Client: The target is a nonstructural protein from unclassified Microviridae.

Its sequence: MKYYTLFDRITREYGVMFTAVNDSDCKRKLAFSQKDNPFTRDLELWFVGEFNQDTAAFSQTDCPVFVALMDDVMATYSTPLGDTEC

The starting binder: SIQELIEENARLYAEVGGDNEDTRENVRSLRRAVERGYITEKILRKQRRSLRKMRDEKRREEGRRHNQ

Predicted complex (target, then binder):
């Protein structure tokens, strides 16, 4: 189970942590939840740790690990608007 | 040398759990973030250290499982 956050370059704060199975799962969920957010251009997706489901151990990173700009996530997962109807 | 840091970060990212497509998306976006000045050389070095620790911890855990 992977843990992520969104860094806001304007406020310079990391947001509430959230979980996903992997990067692709995280990105598709974010593209949906953030589709009406005009400020996604100021957000960055960062990985912060992993929960080992075999041992129940948390492996927190020393520093967050950059995953992607939210601009790139939105472009990749929002591009098929015509394909998804409307 | 910043290009070398970007590439090393990408290799480490792949080792700690990314698949090939996730790794390519990471590298592409990381390069863009560096180009825009959002990510500095200092940040890349800190992230490299963090990724190395994650890789080493996975290797130790893997070794313990084989011995246990």
């Amino acid at each position: 189970m992977k843990y992520y956050t969104l860094f806001d370059r304007i406020t310079r704060e990391y947001g509430v942590m959230f979980t996903a199975v992997n990067d692709s799962d995280c990105k598709r969920k974010l593209a949906f939840s953030q589709k009406d957010n005009p400020f996604t251009r100021d957000l960055e997706l960062w990985f912060v740790g992993e929960f080992n489901q075999d041992t129940a151990a948390f492996s927190q990173t020393d520093c967050p690990v950059f995953v992607a700009l939210m601009d790139d996530v939105m472009a990749t997962y929002s591009t098929p608007l015509g394909d998804t109807e409307c | 040398s910043i290009q070398e840091l970007i590439e090393e970060n990408a290799r480490l990212y792949a080792e700690v759990g990314g698949d090939n497509e996730d790794t390519r998306e990471n590298v592409r976006s990381l390069r863009r973030a560096v180009e825009r000045g959002y990510i500095t050389e200092k940040i890349l070095r800190k992230q490299r250290r963090s990724l190395r620790k994650m890789r080493d911890e996975k290797r130790r855990e893997e070794g313990r499982r084989h011995n246990q």

Consultant: All structures here, and all verdicts on whether a swap strengthens, weakens or maintains binding, are computed rather than measured.

Client: What does S50K do in the binder?

Consultant: The variant ranks about the same. In helix 3, serine hydrogen-bonds to the backbone of target D62 and C63. Lysine instead rests against C63 and V65, perhaps an even trade. The starting design remains the baseline.

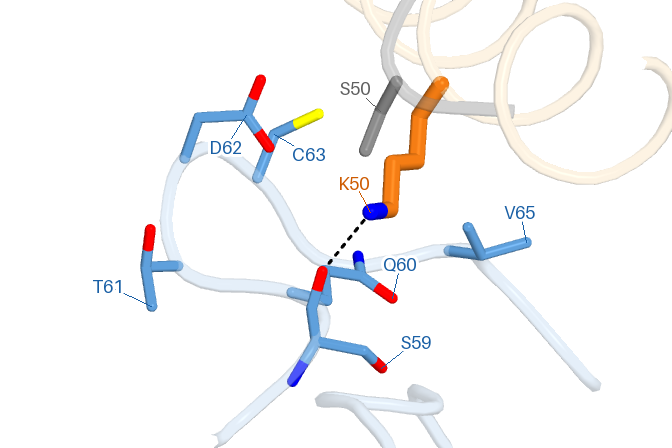
S50K, with the old side chain gray, the new one orange, and target residues including D62, C63 and V65 blue. Here and below, any dashes link polar atoms that lie close in one sampled model; a bond that most other predictions lack is treated as absent in the text.

Client: And S29H?

Consultant: It is predicted to bind more weakly. This helix 2 serine nestles against target F66, A68 and D72, hydrogen-bonding to D72 and the L69 backbone. Histidine keeps only the A68 contact, suggesting that the site suits a small hydroxyl side chain.

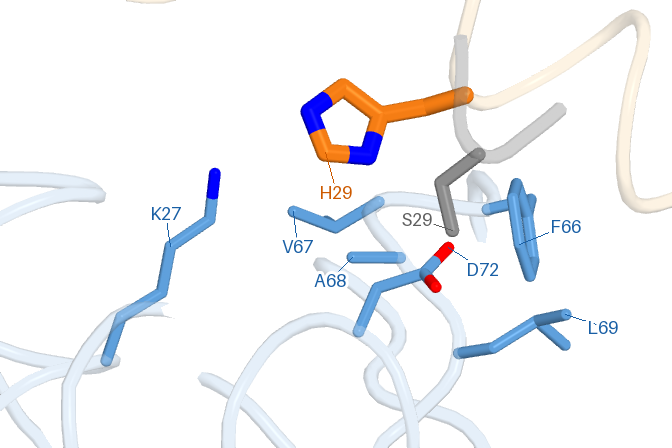
S29H beside target F66, A68, L69 and D72.

Client: How about N26T?

Consultant: This one ranks higher and becomes the baseline. In helix 2, asparagine hydrogen-bonds to the backbone of target F66 and V67. Threonine keeps the V67 bond and adds packing against that residue, while binder Y13 shifts its hydrogen bond from target D23 to the F66 backbone. Offering both a hydroxyl and a methyl group may suit this hydrophobic strand.

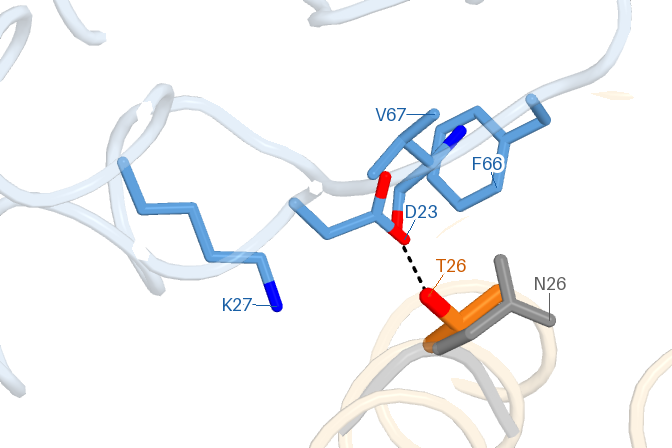
N26T with target F66 and V67.

Client: What happens with S29P plus L30Y?

Consultant: The variant ranks far lower, with no reliable placement on the target. Both original residues touch target F66. Proline removes serine's hydroxyl and may distort helix 2, while tyrosine may crowd the interface; their effects can't be separated.

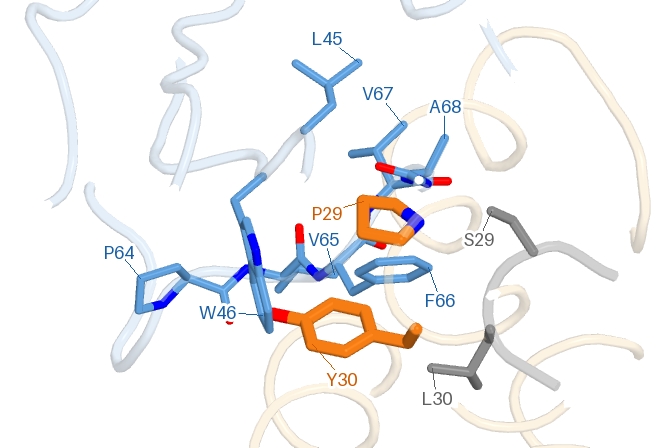
S29P and L30Y overlaid on the baseline's pose, near target F66, A68 and L69.

Client: And R32M?

Consultant: Predicted binding holds steady. This helix 2 position exchanges a salt bridge with target D72 for hydrophobic contact with L69, so the bridge seems replaceable. The baseline keeps arginine.

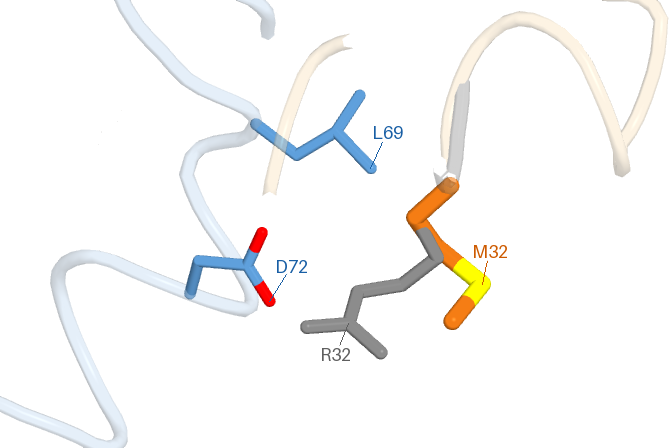
R32M with target L69 and D72.

Client: What about R49Y?

Consultant: It ranks level with the baseline and isn't adopted. The helix 3 arginine only grazes target D62; tyrosine lies against it without apparent benefit.

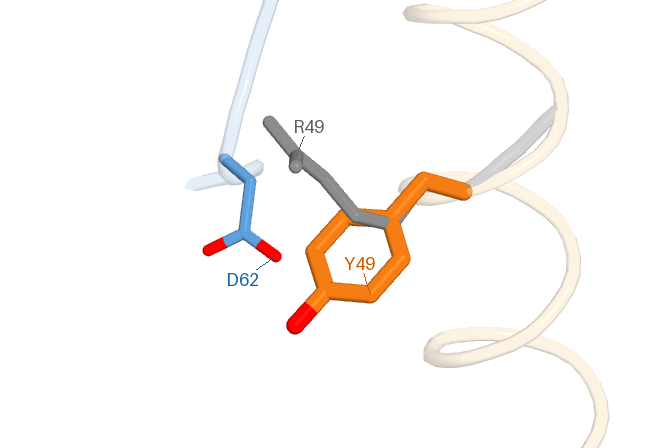
R49Y beside target D62.

Client: How does R36Y fare?

Consultant: It is predicted to bind about as well. Arginine in helix 2 pairs with target D71, whereas tyrosine leans on L69. The new packing may offset the lost salt bridge, but R36 stays.

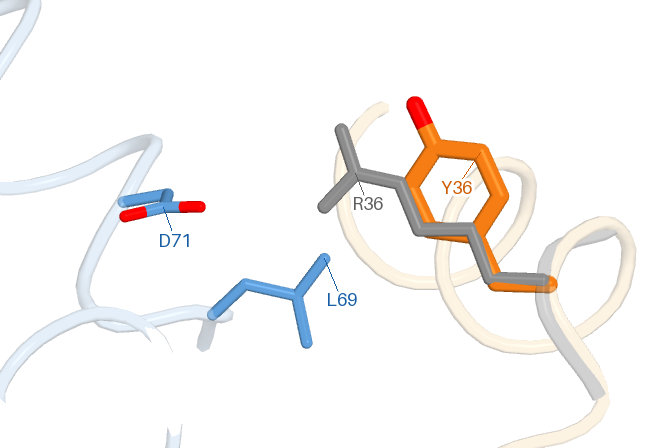
R36Y with target L69 and D71.

Client: And S50T?

Consultant: The ranking hardly moves, so serine stays. Threonine gives up the backbone bonds to target D62 and C63 and contacts T61 and V65, perhaps compensating through its extra methyl group.

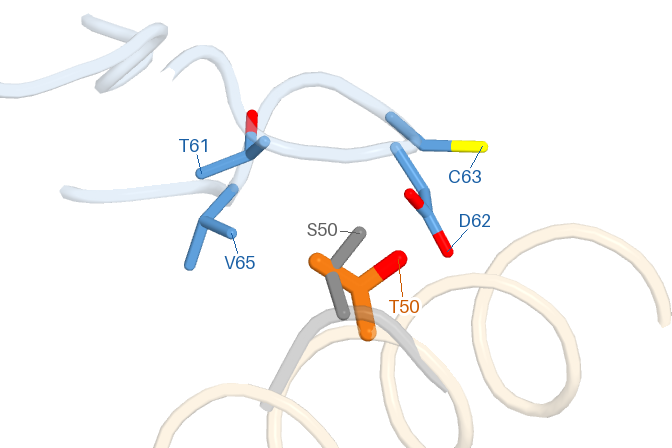
S50T among target T61, D62, C63 and V65.

Client: What about S29L with S50M?

Consultant: Together they are predicted to bind far worse. Leucine touches target A68 and D72 but cannot make serine's hydrogen bonds. Methionine likewise replaces hydrogen bonds with packing, along target T61, D62, C63 and V65. Earlier single swaps make position 29 the likelier cause, though neither of these swaps is isolated.

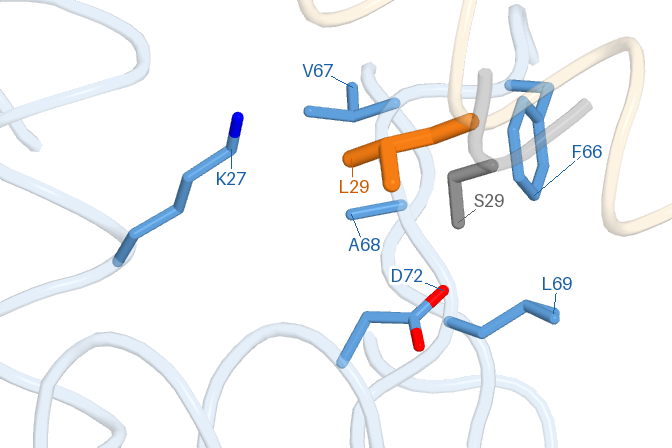
S29L near target A68, L69 and D72.

Client: And L30W with K46L?

Consultant: That pair ranks far lower. At position 30, tryptophan keeps leucine's contact with target F66 and adds a backbone hydrogen bond. In helix 3, L46 settles against target C63, which lysine hardly reaches. However, despite new polar contacts elsewhere, binder Y13 and T26 lose their bonds to the target strand, and E25 loses its salt bridge to target K27. The bulky ring may be displacing helix 2.

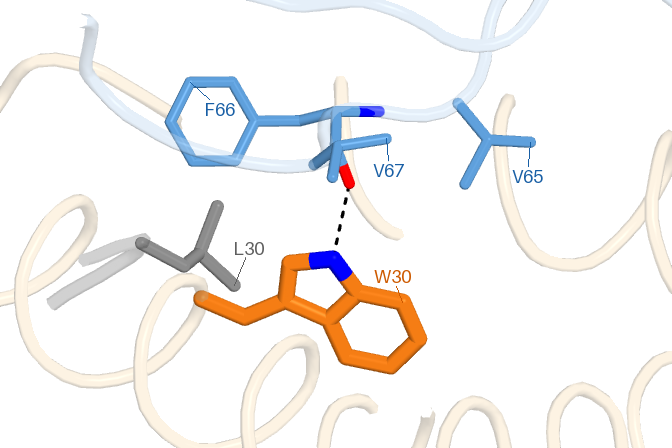
L30W beside target V65, F66 and V67.

Client: What do A33P and Y38P do?

Consultant: They are predicted to bind far more weakly, and no dependable complex emerges. In the baseline, A33 in helix 2 meets target F66 and L69, and Y38 in the following loop meets target R9 and L69. Prolines could disrupt the helix, the loop or both.

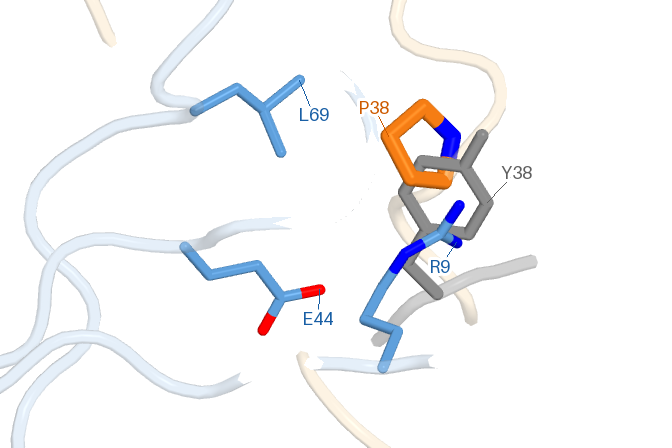
Y38P with target R9, E44 and L69.

Client: How about S50Q?

Consultant: It roughly ties with the baseline, which stands. Glutamine retains the backbone bond to target D62, loses the one to C63, and rests against T61, C63 and V65. Position 50 appears to accept several side-chain sizes.

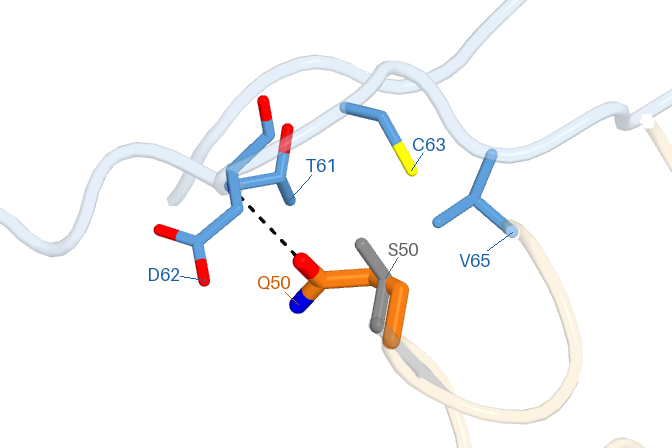
S50Q among target T61, D62, C63 and V65.

Client: And E25Y with Y38D?

Consultant: This variant ranks much lower. Tyrosine in helix 2 forfeits glutamate's salt bridge to target K27. D38 gains a bridge to target R9, but loses the L69 contact and sits near the negatively charged target E44. Binder Y13 and T26 also lose their bonds to the strand. Lost packing, repulsion and the missing K27 bridge could all contribute.

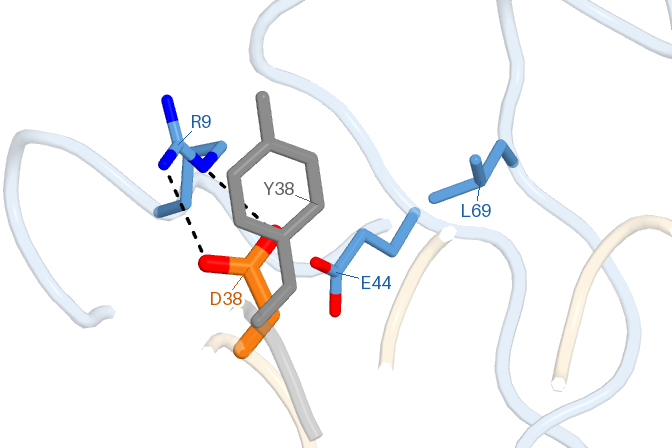
Y38D with target R9, E44 and L69.

Client: What does I2V change?

Consultant: Predicted binding is essentially unchanged. Neither side chain at this helix 1 position makes lasting contact with the target, and isoleucine stays.

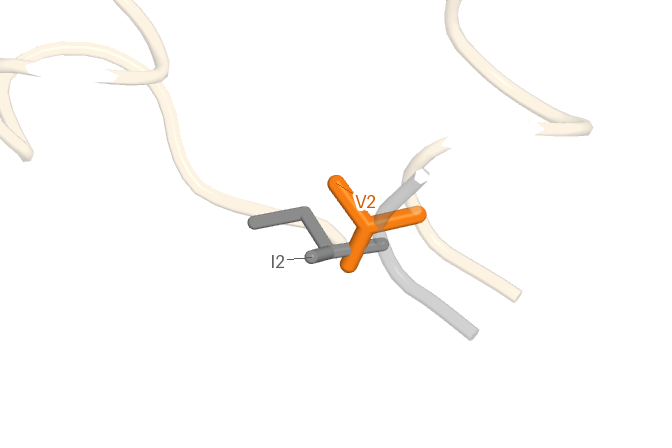
I2V, with no target residue close enough to draw.

Client: And Y13W with A33F?

Consultant: They rank far lower, leaving the bound arrangement uncertain. Y13 in helix 1 contacts target V65 and the F66 backbone, while A33 fits against target F66 and L69. Phenylalanine may not fit where alanine does, but tryptophan could also be responsible.

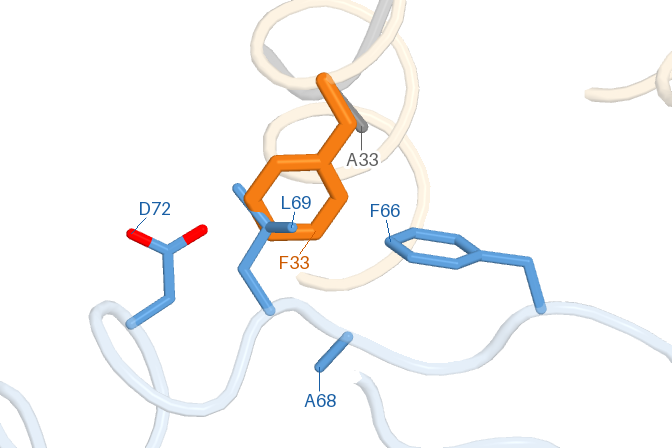
A33F overlaid on the baseline's pose, near target F66 and L69.

Client: What about K46M?

Consultant: It ranks about equal and isn't kept. Methionine lies against target C63, which lysine only brushes, so extra packing there seems to add little.

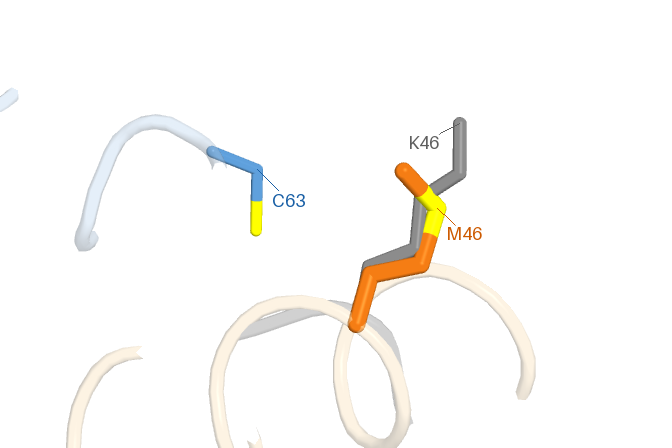
K46M beside target C63.

Client: And Y13L with Q47N?

Consultant: The pair is predicted to bind more tightly, and both swaps are kept. Leucine gives up tyrosine's contacts with target V65 and F66. In helix 3, the shorter asparagine preserves glutamine's hydrogen bond to the F66 backbone and also touches V65. Binder E25 gains a hydrogen bond to target Y77, and binder T26 gains packing against F66. Smaller side chains may let the helices sit closer to the target, but neither swap can take the credit alone.

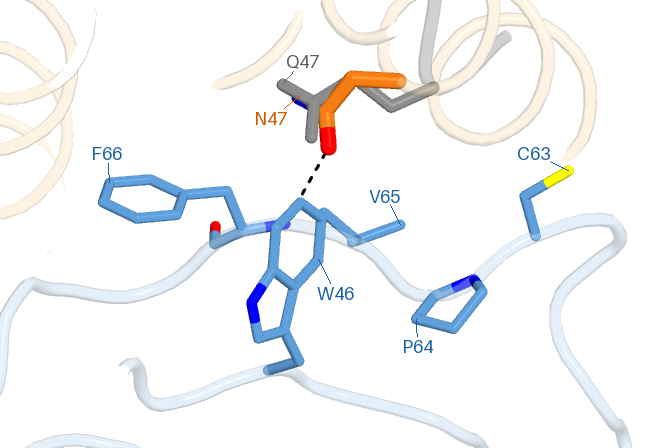
Q47N near target W46, V65 and F66.

Client: Which design comes out best overall?

Consultant: The one carrying Y13L, N26T and Q47N ranks far higher than the start, with a confidently predicted interface.

Its sequence: SIQELIEENARLLAEVGGDNEDTRETVRSLRRAVERGYITEKILRKNRRSLRKMRDEKRREEGRRHNQ

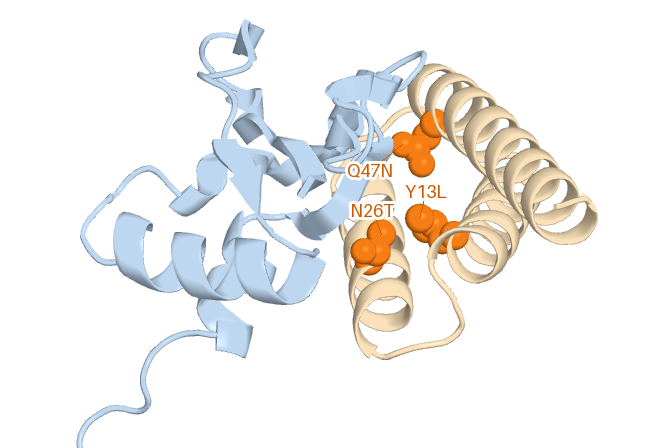
The final complex, with the target pale blue, the binder pale orange and the side chains changed from the start as orange spheres.

Client: So what does this target want from a binder?

Consultant: The predictions favor a close fit along the target strand from V65 to L69, combining backbone hydrogen bonds with hydrophobic packing. On the binder, that means compact polar side chains at T26, S29 and N47, with L30, A33 and I39 around target F66, Y38 against target R9 and L69, and L51 on target V65. Single swaps support the choices at 26 and 29; the others rest on paired swaps or contacts alone.

Around that core, binder E25 pairs with target K27, while binder R32, R36 and K53 meet target D72, D71 and D62, respectively. Binder positions 32, 36, 46, 49 and 50 tolerate the single swaps tried, without predicted gain. The predictions disfavor replacing S29 and, on the evidence of paired swaps, large aromatics at 30 or 33, prolines in helix 2 or the following loop, and losing E25 while placing an acid at 38.